The surface this nanobody covers on its target, a helix-turn-helix DNA binding domain protein, is mostly helical. It runs from a patch around a tryptophan and a histidine, along a row of polar and charged side chains, to a phenylalanine and the loop just beyond it. All structures and binding effects described here are computed, and none has been measured in a laboratory.

Target sequence: MMNDILKEIMTELDKLWNAEIDKAESTCDAGTFEVSRNHSSRAHGIHLAEQIVRTAFFKRGYVVSDE

Starting nanobody: QVQLVESGGGLVQAGGSLRLSCAASGRTSSIFETGWFRQAPGKEREIVGAISSSDGNTYYADSVRGRVTISRDYAQNTVYLQMNSLKPEDTAVYYCAALAPEYDYGTGRRFIKTYWGQGTQVTVSS

The predicted pose of the binder on its target:
Amino acid sequence: MMNDILKEIMTELDKLWNAEIDKAESTCDAGTFEVSRNHSSRAHGIHLAEQIVRTAFFKRGYVVSDE
Amino acid sequence: QVQLVESGGGLVQAGGSLRLSCAASGRTSSIFETGWFRQAPGKEREIVGAISSSDGNTYYADSVRGRVTISRDYAQNTVYLQMNSLKPEDTAVYYCAALAPEYDYGTGRRFIKTYWGQGTQVTVSS
């Protein structure tokens, strides 16, 4: 139950992270480096959000199986 | 990879105090949260408290609030659990746990992993 909710949240955040990384790579290949840097910064923010979510569940005693 | 080793457990009289240590080794700079859990016989594992690596903010479960303190020694990569006014119901195996990001080069997947120590027994006699 609670682990399923955590997995769903992490899955959606992972999707957003991957989209920003893909955009950072494609715009870097295209030579638009300022746009690429913006996407990398957004990906970093998503990673920090993931840490916040995991910490909140951890503090409630919920831990995810290592997968 | 991160390895955690607990120490400091033992037998103590009710009303006494005990300090547990959780020594981390490996890629310790990536740890963003460390916590203490405990599991008494026949009961579910429960959180005792946690400390943030970034700002040192602490959290304590209601069952131990006011009786425990978590602190960190960054130079030694060690997190401590100071327990005071111990009661027989504090008898449990105490586990250290840490959260850190990992990357699986085989799948290209990034994830956050929970690392666990082996546990240390605390027994509080009346």
């Amino acid at each position: 139950m609670m682990n399923d909710i955590l997995k769903e949240i992490m899955t959606e955040l992972d999707k957003l992270w991957n989209a920003e990384i893909d955009k950072a790579e494609s715009t870097c290949d295209a030579g638009t480096f300022e746009v690429s840097r913006n996407h990398s910064s957004r990906a970093h923010g998503i990673h920090l959000a993931e840490q916040i979510v995991r910490t909140a569940f951890f503090k409630r005693g919920y831990v995810v199986s290592d997968e | 990879q991160v390895q955690l080793v607990e120490s400091g457990g033992g037998l103590v009289q009710a009303g006494g105090s005990l300090r547990l240590s959780c020594a981390a080794s490996g890629r310790t700079s990536s740890i963003f949260e460390t916590g203490w859990f405990r599991q008494a016989p026949g009961k579910e594992r429960e959180i005792v408290g946690a400390i943030s690596s970034s700002d040192g903010n602490t959290y304590y479960a209601d069952s131990v609030r006011g009786r425990v303190t978590i602190s960190r020694d960054y130079a030694q990569n060690t997190v401590y659990l100071q327990m005071n006014s111990l009661k027989p119901e504090d008898t449990a195996v105490y586990y250290c746990a840490a959260l850190a990001p990992e990357y699986d080069y085989g799948t290209g997947r990034r994830f956050i992993k929970t690392y666990w120590g082996q546990g240390t027994q605390v027994t509080v006699s009346s």

Residues are numbered sequentially along each chain, not by an antibody scheme. In the starting model, binder residues E33, F37, A50, A97 and L99 gather around target F58, while the framework rests on target G61 and V63. CDR3 also reaches along the helices to target R54, H47 and W17. Each step makes one or two mutations in the template, meaning the best design so far.

The first step is Y59H in CDR2, where the binder's tyrosine lies against target K59. The mutation is predicted to stabilize the complex, and H59 enters the template. Histidine keeps the contact and adds a hydrogen bond to the backbone of K59. A smaller polar side chain may simply fit here more easily than tyrosine, so the gain need not come from the new bond.

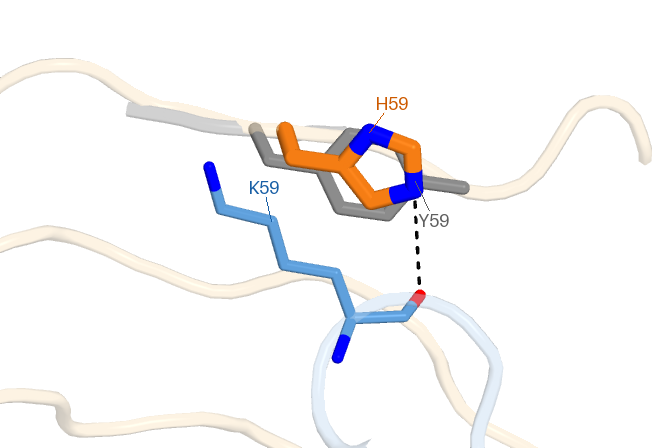
Y59H beside target K59, with the old side chain in gray, the new one in orange and the target residue in blue. Throughout, dashed lines are the polar contacts of just the one model drawn; the text counts only contacts that most of the models share.

A97L enlarges an alanine at the base of CDR3 that touches target F58. The calculation has no real preference between the two, and A97 stays. Leucine also meets F58, but binder W116 loses its contact with target V63. Any benefit from the added hydrophobic surface may be offset by that loss.

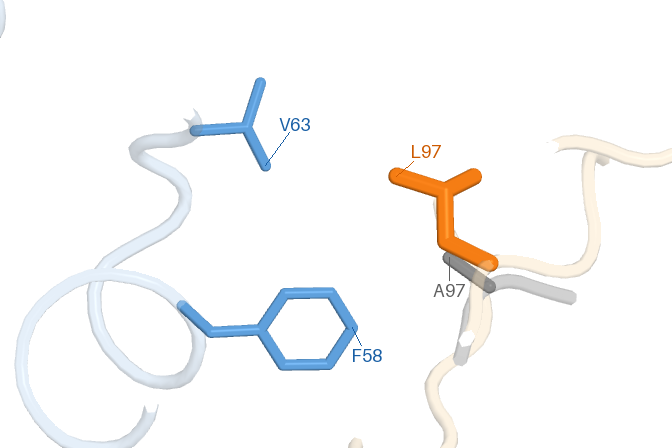
A97L with target F58 and V63.

The next step pairs E33G in CDR1 with the reversion H59Y. The glutamate lies across target T55 and F58, and the histidine holds target K59. The pair is strongly disfavored by the calculation and is dropped. No reliable bound arrangement emerges, so there are no new contacts to read. Glycine removes a side chain from beside F58 and tyrosine undoes the earlier gain, but their shares of the damage cannot be separated.

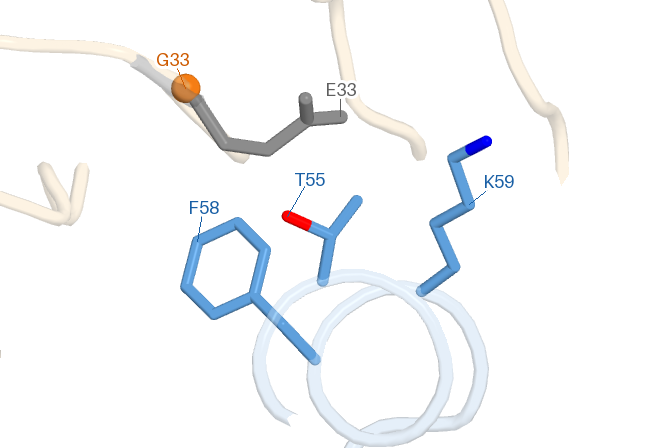
E33G with target T55, F58 and K59, the variant laid onto the earlier design's pose.

T114V swaps a hydroxyl for a methyl group on a CDR3 threonine that hydrogen bonds to target R54. This is expected to reduce affinity, so the template keeps T114. Valine touches target V63 but cannot bond to the arginine, and the backbone hydrogen bond between binder I112 and target R54 goes too. The new nonpolar contact apparently does not repay the lost polar ones.

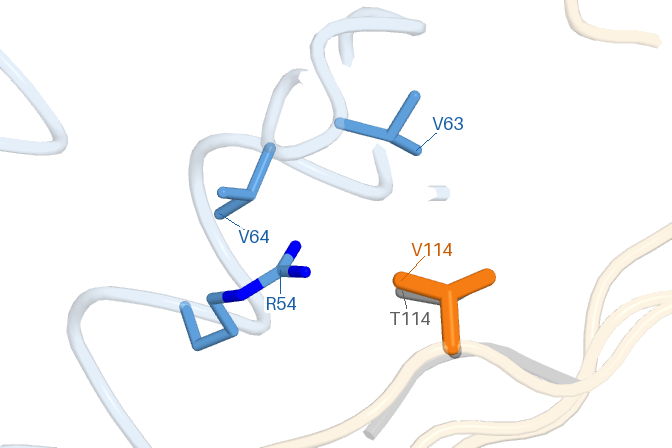
T114V with target R54, V63 and V64.

In CDR1, F32Y adds a hydroxyl to a ring that rests on target Q51. Predicted stability is about the same, and F32 remains. Tyrosine stays on Q51 and forms a hydrogen bond to target H47. Elsewhere, binder E33 reaches target K59, while binder R109 meets target I21 and forms a salt bridge with target D22. The added polar contacts may only repay the cost of taking those groups out of water.

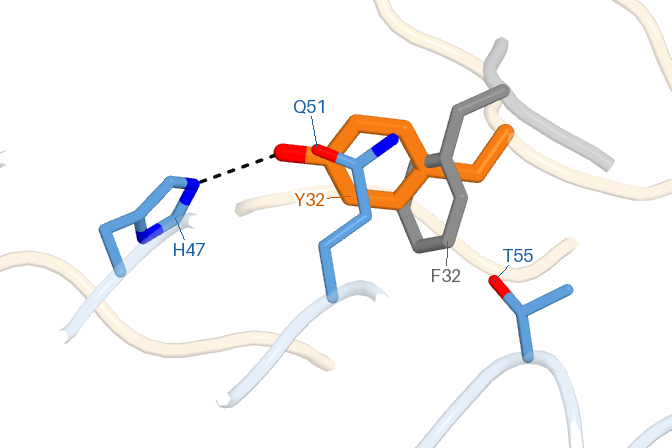
F32Y with target H47, Q51 and T55.

At the same position, F32Q replaces the ring on target Q51 with a flexible amide. The change is predicted to destabilize the complex greatly and is not kept. Glutamine still touches Q51 and even hydrogen bonds to it. Binder E33 gains a salt bridge with target K59, while binder H59 no longer packs against that lysine. Since phenylalanine and tyrosine both serve, the broad, rigid aromatic face is probably what matters.

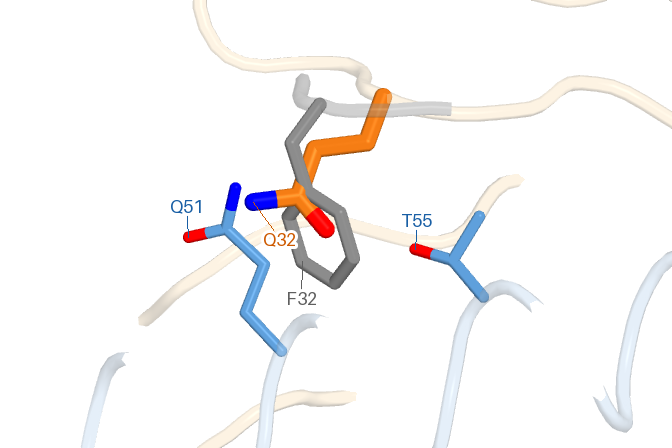
F32Q with target Q51 and T55.

R110P puts proline in place of a CDR3 arginine that lies against target W17 and H47, hydrogen bonds to H47 and forms a salt bridge with target E50. Expected affinity hardly moves, and the template is unchanged. Proline gives up both polar interactions but still touches both rings, which suggests that covering W17 and H47 matters more than carrying a charge.

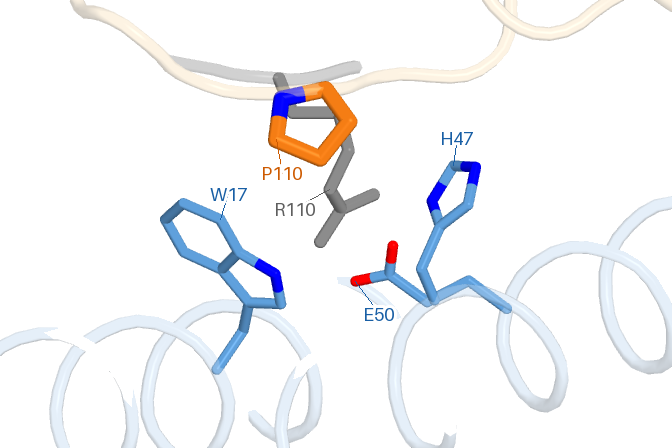
R110P with target W17, H47 and E50.

Nearby in CDR3, G108K gives a long, charged side chain to a glycine that only grazes target W17. The calculation is indifferent, so G108 stays. Lysine makes no more contact than glycine does and probably points into solvent.

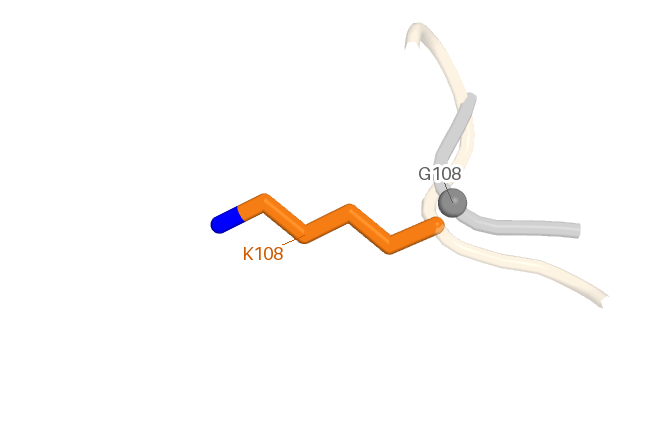
G108K, with no target residue close enough to be drawn.

L99T alters a CDR3 leucine that sits against both target R54 and F58. A large loss of affinity is expected, and the leucine is retained. The variant cannot be placed on the target with confidence. Threonine is shorter, more polar and branched close to the backbone, so it probably fails to fill the space between the phenyl ring and the arginine's hydrocarbon stem.

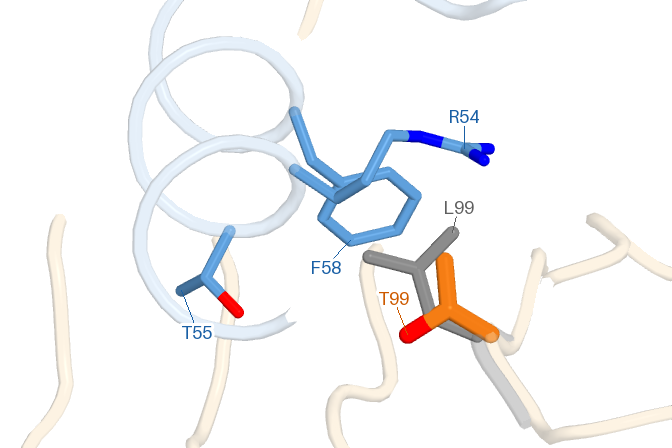
L99T with target R54, T55 and F58, the variant laid onto the earlier design's pose.

Two CDR3 mutations, P101A and K113Y, come together. In the template the proline only brushes target H47 and Q51, and the lysine is just as lightly in touch with target R54 and E67. The calculation disfavors the pair heavily, and neither is carried forward. No dependable complex is modelled, and such faint contacts do not explain the loss. Either residue might help to shape the loop, but this step cannot say which.

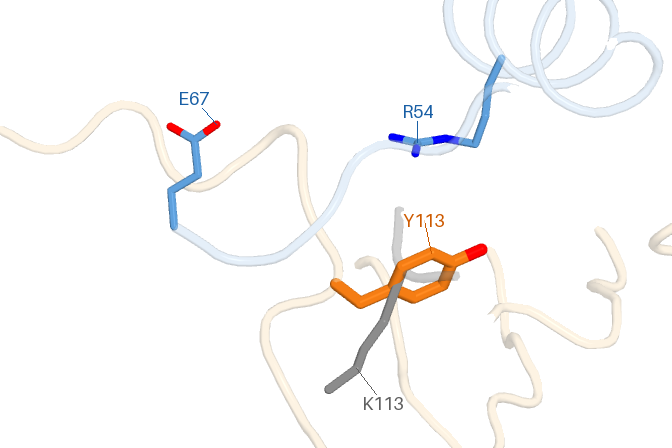
K113Y with target R54 and E67.

H59D returns to CDR2, putting an acid in place of the histidine that leans on target K59 and bonds to its backbone. The complex is predicted to be about as stable as before, and H59 stays. Despite its opposite charge, aspartate scarcely reaches the lysine. The histidine's hydrogen bond therefore looks dispensable, and what both residues may offer over tyrosine is less bulk.

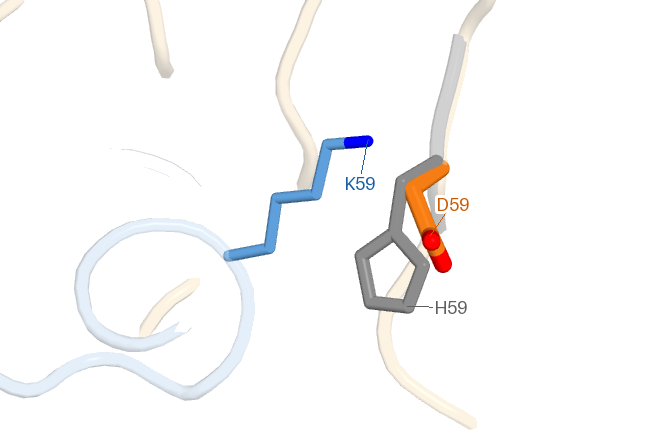
H59D with target K59.

Another step combines N57K in CDR2 with F111L in CDR3. The asparagine has no consistent contact with the target, and the phenylalanine only skims target E67. Together they are expected to enhance affinity, and both join the template. Neither new side chain settles on the target, but binder R109 gains a hydrogen bond to target N18 and a salt bridge with target D22. The benefit may be indirect, through the way CDR3 sits, and cannot be assigned to either mutation alone.

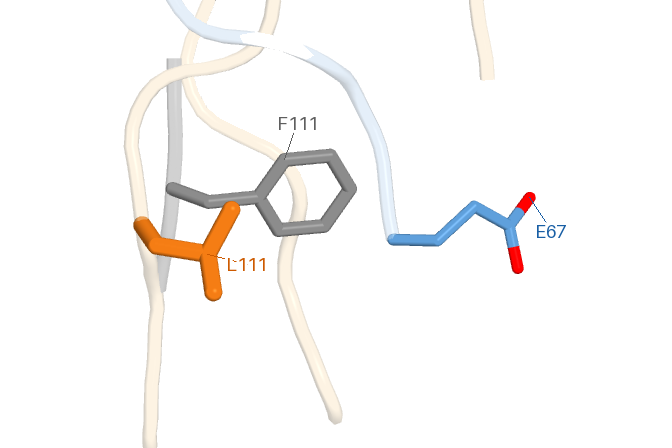
F111L with target E67.

On this template, E33V is tried with R110P. The glutamate rests on target T55 and F58, while the arginine covers target W17 and H47 and hydrogen bonds to H47. Predicted affinity is essentially level, so neither is adopted. Both replacements keep the packing, and proline has a backbone hydrogen bond to H47. Binder A50 and S52 pick up target K59, binder R109 leaves target N18 and D22 for target D14, and binder W116 loses target V63. These gains and losses may roughly cancel.

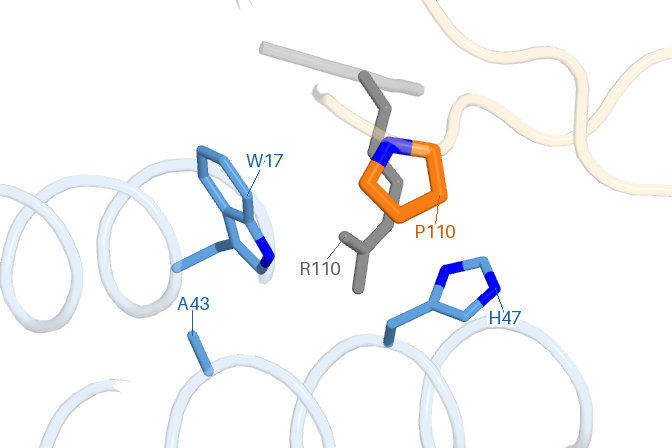
R110P with target W17, A43 and H47.

R110P is next paired with K113Y, changing the arginine on target W17 and H47 and a lysine that just reaches target R54. This combination is predicted to destabilize the complex severely and is discarded. It yields no trustworthy binding geometry. Suspicion falls on K113Y, which now appears in two strongly disfavored pairs, whereas R110P has been tolerated elsewhere. A bulky ring here may disturb the conformation of CDR3.

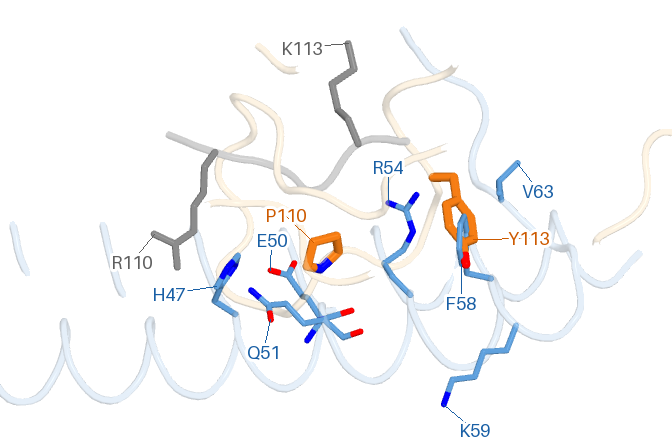
R110P and K113Y with target H47, E50, Q51, R54, F58, K59 and V63, the variant laid onto the earlier design's pose.

T114V is repeated on the current template, where the threonine still hydrogen bonds to target R54. The calculation again disfavors it, and T114 stays. Valine now touches target V63 and E67, and this time binder I112 keeps its backbone bond to R54. The loss common to both attempts is the threonine's own hydrogen bond, making that the likely cause.

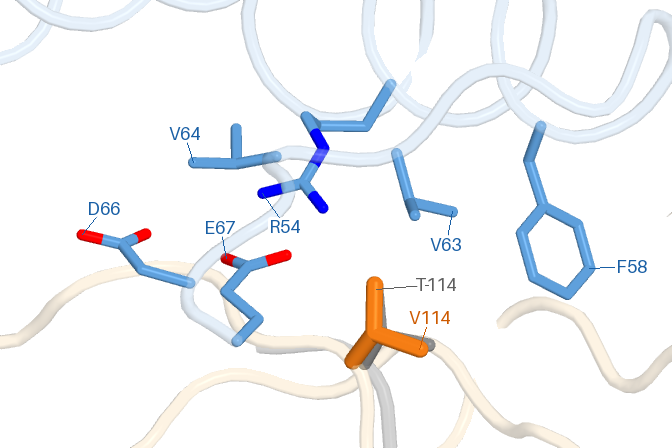
T114V with target R54, F58, V63, V64, D66 and E67.

R110P is then made alone, again removing the arginine from target W17 and H47. It is neither favored nor disfavored by the calculation, and R110 remains. Proline covers both rings and has a backbone hydrogen bond to H47, while binder R109 trades target N18 and D22 for salt bridges with target D14 and E50. Because proline is neutral on this very template, the collapse of its pairing with K113Y points to the tyrosine, at least in that combination.

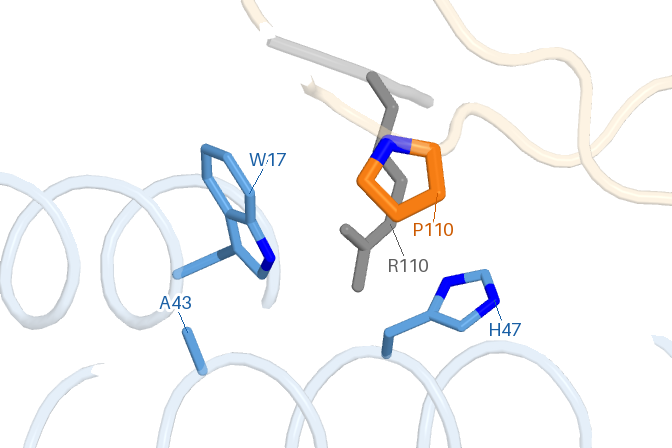
R110P with target W17, A43 and H47.

E33V is also made alone, replacing the glutamate on target T55 and F58 with a short, branched hydrophobe. The mutation is predicted to destabilize the complex, so E33 is kept. Valine touches the same two residues. Binder F32 gains target R54 and binder A50 and S52 gain target K59, but binder R110 slips off target W17. That loss may matter, since the neutral pairing with R110P keeps W17 covered, although the contacts do not settle the cause.

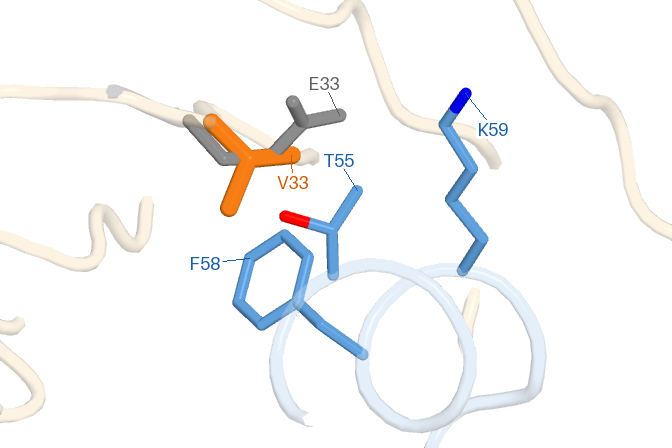
E33V with target T55, F58 and K59.

T107S trims a methyl group from a CDR3 threonine that has no lasting contact with the target. No appreciable change in affinity is expected, and T107 stays. Serine does not engage the target either, so the methyl group probably matters little.

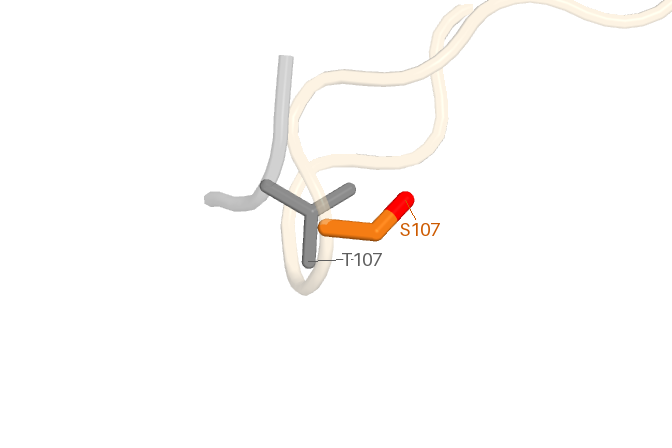
T107S, with no target residue near enough to be drawn.

The best design overall carries Y59H, N57K and F111L. The calculation strongly favors it over the starting nanobody, although its interface is modelled with only moderate confidence.

Final nanobody: QVQLVESGGGLVQAGGSLRLSCAASGRTSSIFETGWFRQAPGKEREIVGAISSSDGKTHYADSVRGRVTISRDYAQNTVYLQMNSLKPEDTAVYYCAALAPEYDYGTGRRLIKTYWGQGTQVTVSS

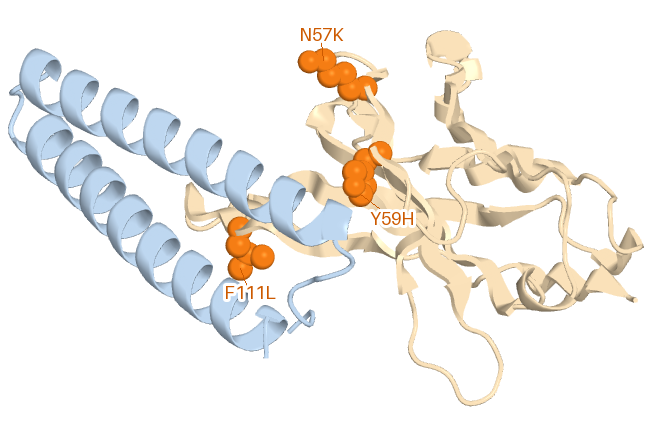
The whole final complex, with the target in pale blue, the binder in pale orange and the side chains that differ from the start as orange spheres.

The predictions favor a binder that encloses target F58 and gives target R54 both nonpolar cover and hydrogen bonds. Binder L99 touches both and appears to need its hydrophobic bulk, with E33, F37, A50 and A97 completing the surroundings of F58. Binder I112 lies along target H47, E50, Q51 and R54, and T114 supplies a hydroxyl for the arginine. In CDR1 the calculation prefers an aromatic ring at position 32, against target Q51, and glutamate over valine at 33 when nothing else changes. At binder position 59 it favors histidine over tyrosine, with aspartate doing about as well.

Toward target W17 and H47, the predictions are more permissive. Binder position 110 can cover those rings with arginine or proline, R109 can change acidic partners at little cost, and positions 107 and 108 accept the mutations tried. K57 and L111 are favored as a pair despite having no steady hold on the target. The changes to avoid, by these predictions, are threonine at 99, glutamine at 32, valine at 114 and probably tyrosine at 113. Glycine at 33 and alanine at 101 remain suspect, since each appears only in a strongly disfavored pair.